Design review: an 80-residue minibinder against a COG4315 family lipoprotein

The target is a COG4315 family predicted lipoprotein from Actinomycetes, and the sequence used may be only one of its domains.

Target sequence: MKLTDELVGKSLPRMGKVVTDQDGWVLYRFDKDTANPPQSNCVGKCADVWPPALTDGNPQLQGVSDDKVGTVTRQDGTRQITIGGWPVYRYIGDKKPGQWKGQGVGGTWFVVDPNGKKNLTCLPTGTPKPVAPPAAGDSGSSGGGSDYSY

Starting binder sequence: MTFQEHIERIRGKNPAAYDRYVLGMLEIMLRAVREGLSPEEFDAEMFRLADEYARAQGLSETERAYLEANVRHVPALWHA

Computed backbone of the complex, before any changes:
Amino acid sequence: MKLTDELVGKSLPRMGKVVTDQDGWVLYRFDKDTANPPQSNCVGKCADVWPPALTDGNPQLQGVSDDKVGTVTRQDGTRQITIGGWPVYRYIGDKKPGQWKGQGVGGTWFVVDPNGKKNLTCLPTGTPKPVAPPAAGDSGSSGGGSDYSY
Amino acid sequence: MTFQEHIERIRGKNPAAYDRYVLGMLEIMLRAVREGLSPEEFDAEMFRLADEYARAQGLSETERAYLEANVRHVPALWHA
Repeated sequence: MKLTDELVGKSLPRMGKVVTDQDGWVLYRFDKDTANPPQSNCVGKCADVWPPALTDGNPQLQGVSDDKVGTVTRQDGTRQITIGGWPVYRYIGDKKPGQWKGQGVGGTWFVVDPNGKKNLTCLPTGTPKPVAPPAAGDSGSSGGGSDYSY
Repeated sequence: MTFQEHIERIRGKNPAAYDRYVLGMLEIMLRAVREGLSPEEFDAEMFRLADEYARAQGLSETERAYLEANVRHVPALWHA
């Protein structure tokens, strides 16, 4: 498992406030976790999609206050970084540093800001139009002409 | 009520079932990375999963619209 040696609080175009690791990979928090006390509930296959940001010491900090950063011990004994008490993760769907492709996945995964709060920008907005159910016996209909907002 | 708040209400109707639904999305992502899925297969799997959830939970037309719009967000970013 790759270690996270630095946390960098910064602002990205459109997304706004984020925290990245030393290589510029955006970090996320999970709504099923808890912050007080910190508890990571993303294990097994969840952690394969959302690798925890692990540390063996104290990460260097830029743009993130010392008093916001902590750790939680996972069931396997590894230590995961917390921000504002929230365990933080990478996302395998991000293919380059600075991407935030995990934003809003399942309505439960969100980019974390330097205070540990979820960043609620770049999510679907507006009132979607109702979609009729697929006809019985037909499945696998792909990407119809529905719209969505950003 | 915001879009995200609508999703949170859907989650709250059956949290355990919603957790399994999200795990299903993660399994599709893992399969895409490990075995390869075409963009069309990825999208079809994601929309099928959401449709199955909406039917199983008896979601209203409005709730289904929010769930499906939320799901569409995932492949849109994944393929970008």

The structures and the binding effects reported here are computed, not measured; they are plausible, but they remain predictions.

The first round makes two replacements in the starting design, M25->N/E40->D. M25 sits on the binder's helix 2 and packs against the target's G106. E40, on helix 3, has no lasting contact with the target. Tagged M25->N/E40->D, the binder is now predicted to bind the target much less readily, so the starting design stays the current lead. N25 loses the contact with G106, and D40 touches nothing, as E40 did. Elsewhere the binder's L26 loses W50, R72 loses Y148 and H73 loses G104. Asparagine is smaller and more polar than methionine, which probably costs packing at G106, though that alone hardly accounts for so large a drop.

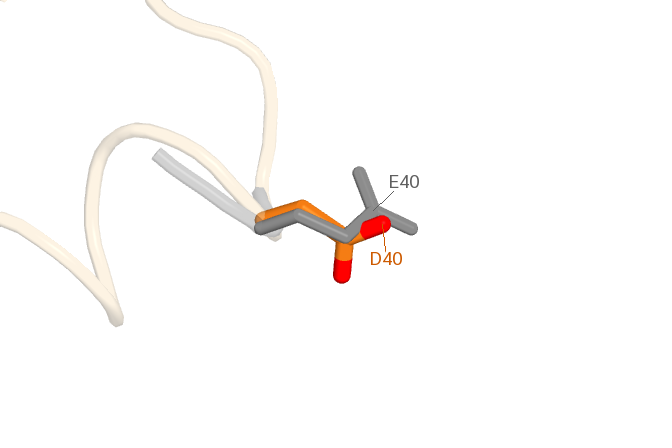
Close-up of E40->D, with the old side chain in gray and the new one in orange; target residues would be blue, but none is close enough to be drawn. Each close-up shows one of several predicted models, with close polar atoms joined by dashes; the text goes by what most predictions agree on, which may be fewer bonds.

The next round tests E27->L/Y66->M on the same lead. E27, on helix 2, packs on the target's K45 and forms a salt bridge with it. Y66, on helix 4, packs on the target's P128. The complex between the target and the E27->L/Y66->M variant is predicted to bind less tightly than the current lead, which is kept. L27 still packs on K45 and M66 still packs on P128, but the salt bridge is gone. The binder's Q4 and R11 also lose their hydrogen bonds to the backbone of G107, and R34 now lies near K45, positive beside positive. Leucine has no charge to offer the lysine, which likely contributes; the share owed to Y66->M can't be separated.

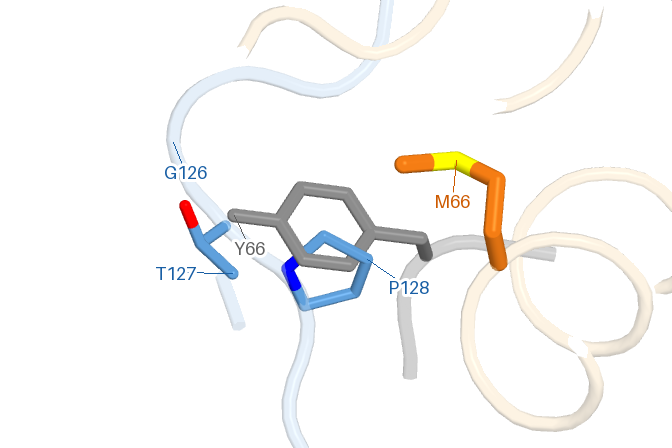
Close-up of Y66->M beside the target's G126, T127 and P128.

Three replacements come together next: E27->N/M29->K/F47->L. E27 has the contact and salt bridge with K45 already described. M29, also on helix 2, packs on the target's Y91 and V105. F47, on helix 3, has no lasting target contact in this lead. Introducing E27->N/M29->K/F47->L is expected to lower binding to the target by a large margin, and the lead is unchanged. The modelled complex is too uncertain for any new contacts to be read from it. A reasonable inference is that a charged lysine suits the greasy surroundings of Y91 and V105 poorly, while N27 gives up the charge that paired with K45. The round can't say which replacement weighs most.

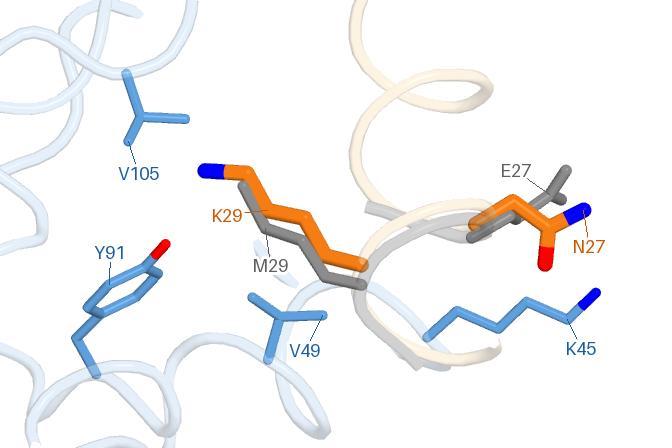
Close-up of E27->N and M29->K, with the variant laid onto the earlier design's pose, near the target's K45, V49, Y91 and V105.

The following round carries V33->W/R55->V/L77->H. V33, on helix 2, only grazes the target's I92; R55, on helix 3, is at the fringe of P134; L77, on helix 4, packs on K101. V33->W/R55->V/L77->H on the binder: predicted binding down versus the current lead, which stays in place. W33 does gain packing on I92 and K95, and H77 reaches G93 as well as K101, while V55 touches nothing. But the whole binder shifts on the target. M29 loses Y91, R72 loses Y148, and the backbone of A80 loses its hydrogen bond to K101. The likely reading is that the larger tryptophan earns its new contacts at the expense of others, though the three replacements can't be told apart.

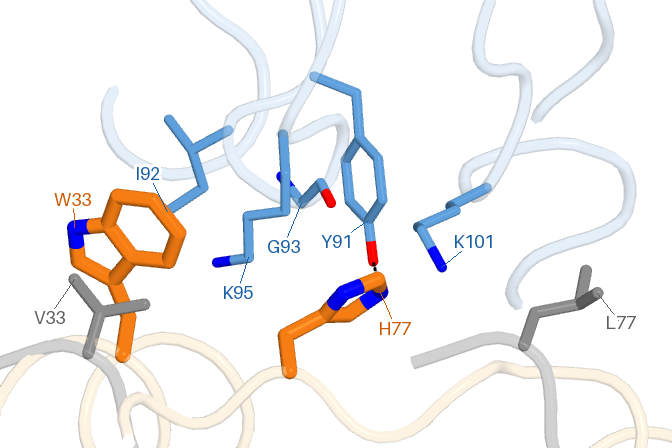
Close-up of V33->W and L77->H, with the old binder laid onto the new pose, near the target's Y91, I92, G93, K95 and K101.

Now V22->I/L26->K/H73->L. V22, on helix 2, skims the target's G106 and T108. L26, one turn along, packs on C46, V49 and W50. H73, on helix 4, makes a side-chain hydrogen bond to the backbone of Q103 and packs on G104, P124 and Y150. Assuming the binder acquires V22->I/L26->K/H73->L, the complex with the target is predicted to be far less stable, and the lead holds. No trustworthy arrangement of the new side chains emerges. Two losses probably matter: lysine puts a charge where leucine met a largely nonpolar patch, and leucine at 73 can't make the hydrogen bond that histidine made. Their shares are unknown.

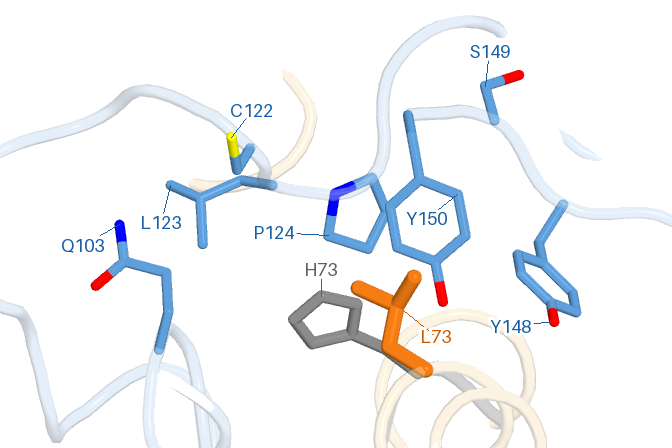
Close-up of H73->L, with the variant laid onto the earlier design's pose, near the target's Q103, C122, L123, P124, Y148, S149 and Y150.

L30->K/F47->D is next. L30, on helix 2, packs on the target's K45, D48 and V49, and F47 still has no lasting contact. Tagged L30->K/F47->D, the binder is now predicted to bind the target much less readily; nothing is carried forward. The modelled pose is again too uncertain to show what K30 or D47 does. Lysine at 30 would bring a positive charge close to the target's K45, a likely penalty even with D48 nearby, but F47->D may share the blame.

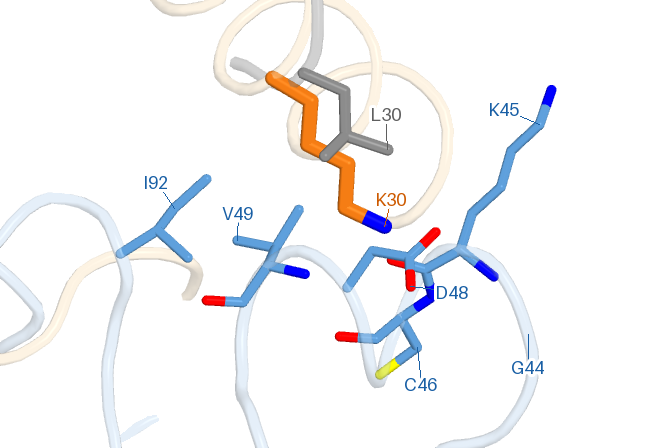
Close-up of L30->K, with the variant laid onto the earlier design's pose, near the target's G44, K45, C46, D48, V49 and I92.

The next round returns to position 26 with L26->Y/D51->E. L26 has the packing on C46, V49 and W50 described above, and D51, on helix 3, just reaches the target's P134. The complex between the target and the L26->Y/D51->E variant is predicted to bind more tightly than the current lead, so both replacements are carried forward and this variant becomes the lead. Y26 keeps all of L26's packing and adds hydrogen bonds to W50 and W109; E51 now packs on P134. There are costs: R11 loses its salt bridge with D31 and its hydrogen bond to G107's backbone, and M29 loses V105. The likely gain is a side chain that is both aromatic and able to hydrogen bond beside two tryptophans, with E51 as a possible helper.

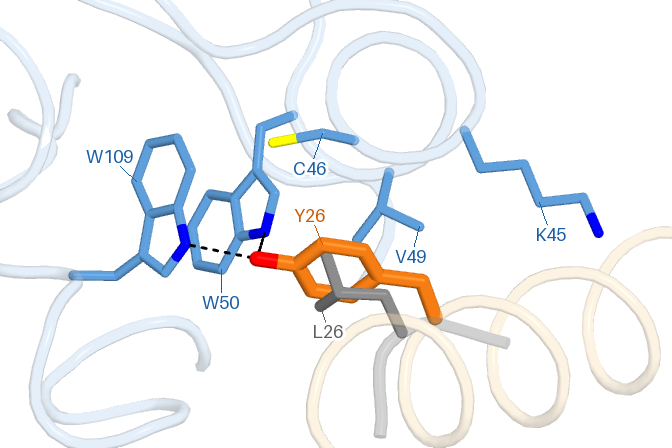
Close-up of L26->Y near the target's K45, C46, V49, W50 and W109.

On this new lead, the round is I7->N/E68->S/W78->L. I7, on helix 1, lightly touches the target's G106 and G107. E68, on helix 4, has no lasting contact. W78, near the end of helix 4, packs on Y91 and G93, and its backbone hydrogen bonds to K101. Introducing I7->N/E68->S/W78->L is expected to lower binding to the target by a large margin, and the lead stays. N7 packs on G107 and S68 comes near V131, but L78 keeps no lasting contact and the binder shifts, with F3 leaving T125 and P128. Leucine lacks tryptophan's broad aromatic surface, which is the likeliest cause, although the other two replacements are not excluded.

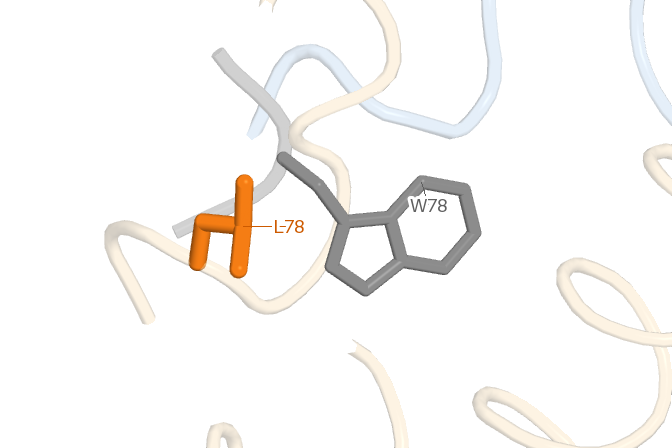
Close-up of W78->L, with the old binder laid onto the new pose; no target residue is close enough to be drawn.

Position 30 comes up again in L30->H/F47->M. L30 still packs on K45, D48 and V49, and F47 still has no lasting target contact. L30->H/F47->M on the binder: predicted binding far down versus the current lead, which is kept. The pose can't be relied on for new contacts. Histidine is more polar than leucine, a probable drawback against V49, but position 47 has changed alongside it once more.

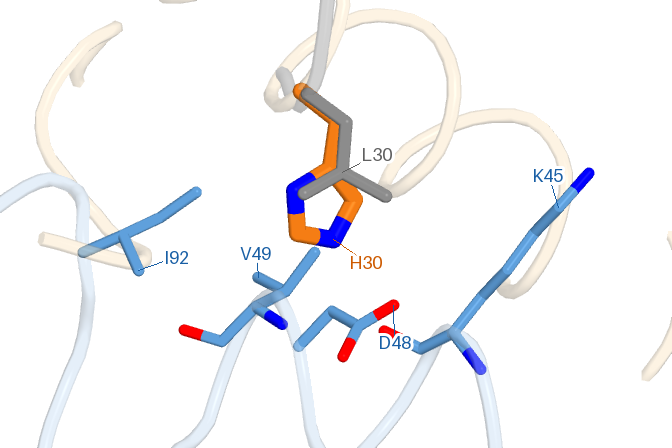
Close-up of L30->H, with the variant laid onto the earlier design's pose, near the target's K45, D48, V49 and I92.

The next set is E45->A/E68->L/H73->W. E45, on helix 3, and E68 have no lasting target contact; H73 hydrogen bonds to the backbone of Q103 and packs on G104 and P124. Assuming the binder acquires E45->A/E68->L/H73->W, the complex with the target is predicted to be about as stable as before, and the lead is not replaced. W73 keeps the hydrogen bond to Q103 and packs on C122, L123 and P124, while L68 packs on V131. R64 gains a hydrogen bond to V131's backbone, and E61 loses A132. Tryptophan, like histidine, is aromatic and can hydrogen bond, which may be why the swap is tolerated.

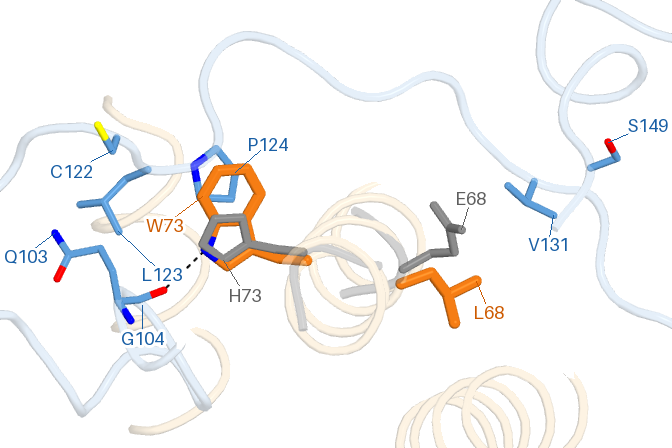
Close-up of H73->W and E68->L near the target's Q103, G104, C122, L123, P124, V131 and S149.

Y18->F/G24->A follows, both on helix 2. Y18 hydrogen bonds to the backbone of the target's G106 and packs on that residue, and G24 has no lasting contact. Tagged Y18->F/G24->A, the binder is now predicted to bind the target less readily, and the lead remains. F18 merely brushes G106, A24 touches nothing, and H73 loses G104 even as Y26 gains K45. Phenylalanine has no hydroxyl, so the lost hydrogen bond is a likely reason, though G24->A can't be ruled out.

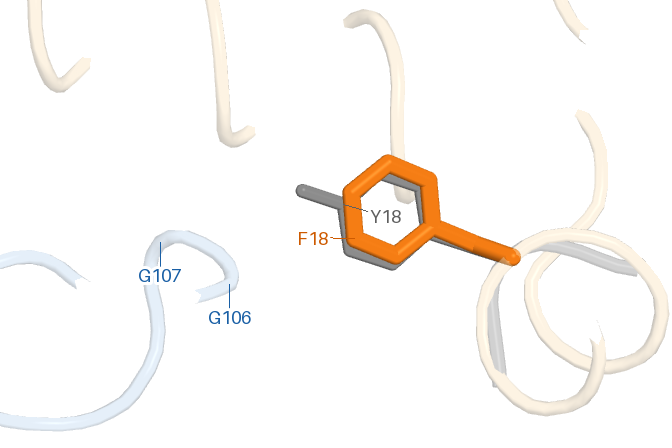
Close-up of Y18->F near the target's G106 and G107.

Then comes V22->M/E68->L/A76->R. In this lead V22, E68 and A76, the last on helix 4, all lack a lasting target contact. The complex between the target and the V22->M/E68->L/A76->R variant is predicted to bind more tightly than the current lead, so all three replacements are carried forward. M22 packs on V105 and G106, L68 reaches the edge of V131, and R76 comes close to D147. F47 now packs on P134 and E51 on P133, while Y26 loses its hydrogen bond to W50 but keeps the one to W109. The longer, nonpolar methionine probably helps, and R76 brings a positive charge toward a negative one; the round doesn't divide the credit.

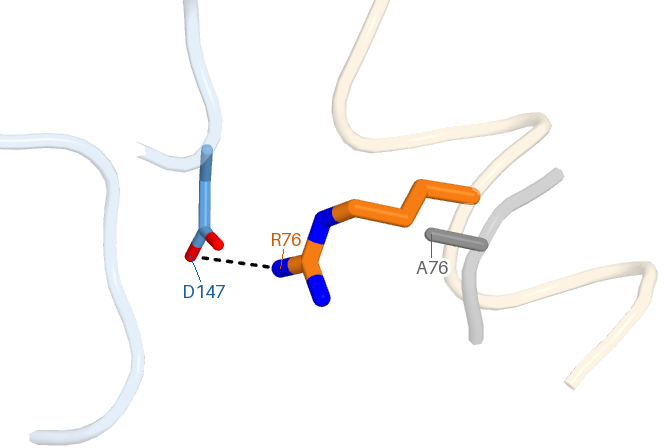
Close-up of A76->R near the target's D147.

The new lead is tested with Q4->N/R64->M/Y66->F. Q4, on helix 1, packs on the target's F110 and L123; R64, on helix 4, skirts V131; Y66 packs on P128. Introducing Q4->N/R64->M/Y66->F is expected to lower binding to the target, so none is kept. N4 holds F110 but loses L123, M64 packs on V131 and P134, and F66 packs on T127 and P128. The binder also shifts, F3 losing T125 and P128 and E51 losing P133. The shorter asparagine may explain the loss at L123, but the gains at 64 and 66 leave the overall drop only partly explained.

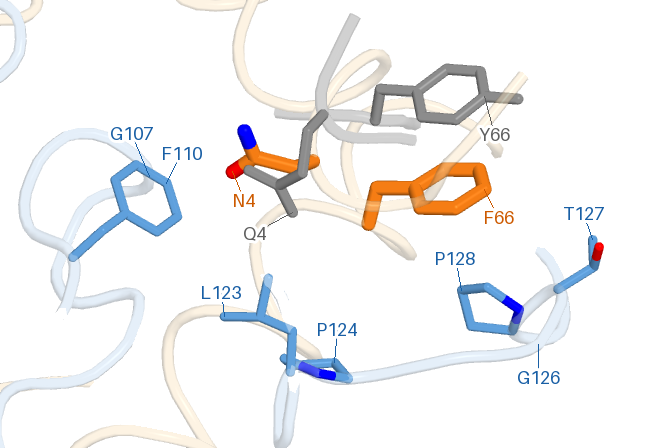
Close-up of Q4->N and Y66->F near the target's G107, F110, L123, P124, G126, T127 and P128.

E45->A/H73->W is then tried without any change at 68, which is already leucine. E45 has no lasting contact, and H73 again holds Q103's backbone, G104 and P124. E45->A/H73->W on the binder: predicted binding about flat versus the current lead, which stays. W73 keeps the hydrogen bond to Q103 and packs on C122, L123 and P124. R64 gains V131's backbone, but F47 loses P134, E51 loses P133 and R72 loses Y148. Gains near 73 and losses elsewhere plausibly cancel.

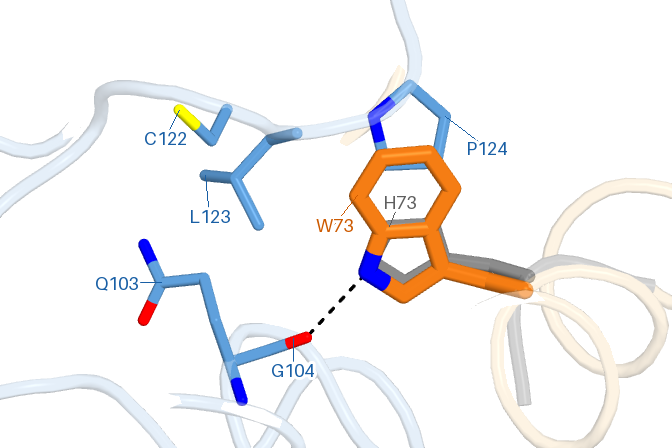
Close-up of H73->W near the target's Q103, G104, C122, L123 and P124.

The next pair is R9->A/A69->G. R9, on helix 1, has no lasting target contact; A69, on helix 4, packs on P128 and Y148. Assuming the binder acquires R9->A/A69->G, the complex with the target is predicted to be about as stable as before, and the lead is unchanged. Neither A9 nor G69 has a lasting contact, and E51 loses P133, but N70 gains a hydrogen bond to G104's backbone. Alanine's side chain is tiny, so its removal probably costs little.

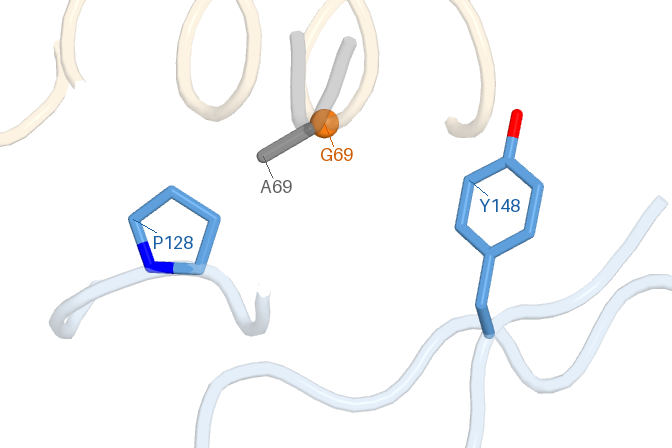
Close-up of A69->G near the target's P128 and Y148.

F47->Y/A80->I comes next. F47 now packs on the target's P133 and P134, and A80, at the binder's C-terminal end, hydrogen bonds to K101 through its backbone. Tagged F47->Y/A80->I, the binder is now predicted to bind the target less readily, and the lead is kept. I80 retains the backbone hydrogen bond, and N70 gains one to G104's backbone, but Y47 packs on G143 instead of the two prolines. The more polar tyrosine may suit the proline patch less well, though A80->I could also contribute.

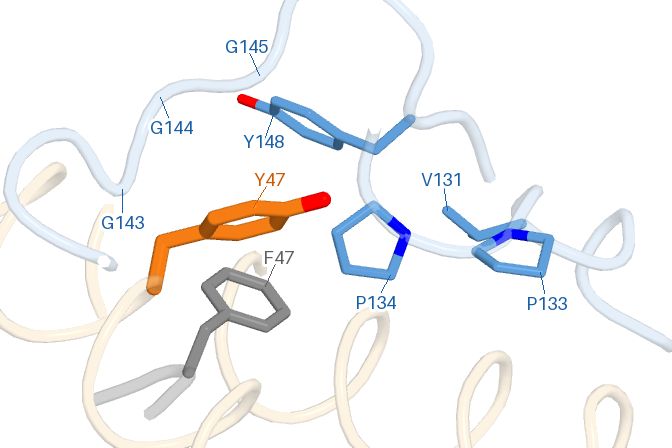
Close-up of F47->Y near the target's V131, P133, P134, G143, G144, G145 and Y148.

The last round is L30->Y/F47->L. L30 packs on K45, D48 and V49, and F47 on P133 and P134. The complex between the target and the L30->Y/F47->L variant is predicted to bind far less tightly than the current lead, which therefore stands. Neither Y30 nor L47 has a lasting target contact. The binder shifts, and the salt bridges from E27 to K45 and from R34 to D48 are lost, along with E51's packing on P133. Tyrosine is bulkier than leucine and may not fit at 30, but the two replacements remain tangled.

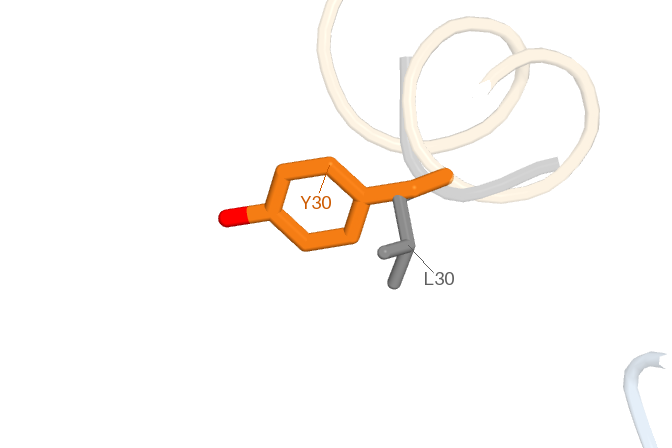
Close-up of L30->Y, with the old binder laid onto the new pose; no target residue is close enough to be drawn.

The best design overall is the lead from the V22->M/E68->L/A76->R round, which also carries L26->Y/D51->E. It is predicted to bind better than the starting design.

Final binder sequence: MTFQEHIERIRGKNPAAYDRYMLGMYEIMLRAVREGLSPEEFDAEMFRLAEEYARAQGLSETERAYLLANVRHVPRLWHA

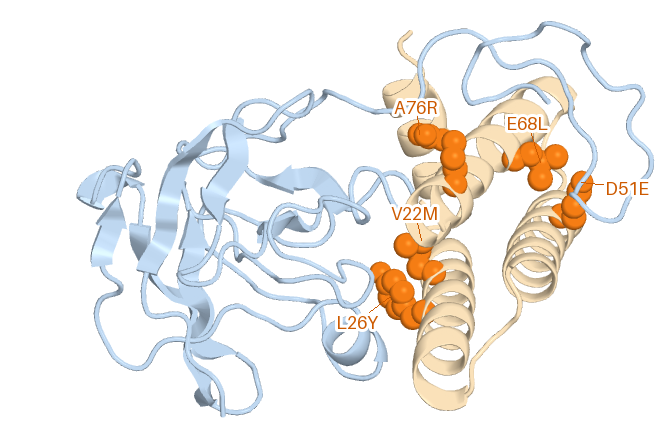
The whole final complex, target in pale blue and binder in pale orange, with the side chains that differ from the start shown as orange spheres.

Taken together, the predictions favor a binder whose helix 2 does much of the work. Position 26 wants a side chain that packs on C46, V49 and W50; tyrosine, which can also hydrogen bond to W109, is the best choice seen, and lysine appears in a round that falls badly. Position 30 is best left as leucine: lysine, histidine and tyrosine all come with large predicted losses, though F47 changes each time. F47 itself is best kept, with the same doubt. Methionine fits at 22, 25 and 29, around G106, V105 and Y91, and polar or charged substitutes at 25 and 29 accompany large losses.

Charge and hydrogen bonding matter at particular spots. A negative residue at 27 suits K45, R34 suits D48, and a tyrosine at 18 suits the backbone of G106. On helix 4, position 73 wants an aromatic side chain that can hydrogen bond to Q103's backbone, and histidine and tryptophan serve about equally. W78 is worth keeping against Y91 and G93, and Y66 against P128, although neither was changed alone. Arginine at 76, near D147, and leucine at 68 belong to the best design, but their separate value is unproven. Positions 9, 45 and 69 look tolerant and are reasonable places for changes made for other reasons.

What to avoid, on these predictions, is placing charge in the nonpolar contacts of helix 2, trimming the large aromatic at 78, or accepting a new contact that shifts the whole binder. The most useful next step is to make the paired replacements singly, starting with positions 30 and 47.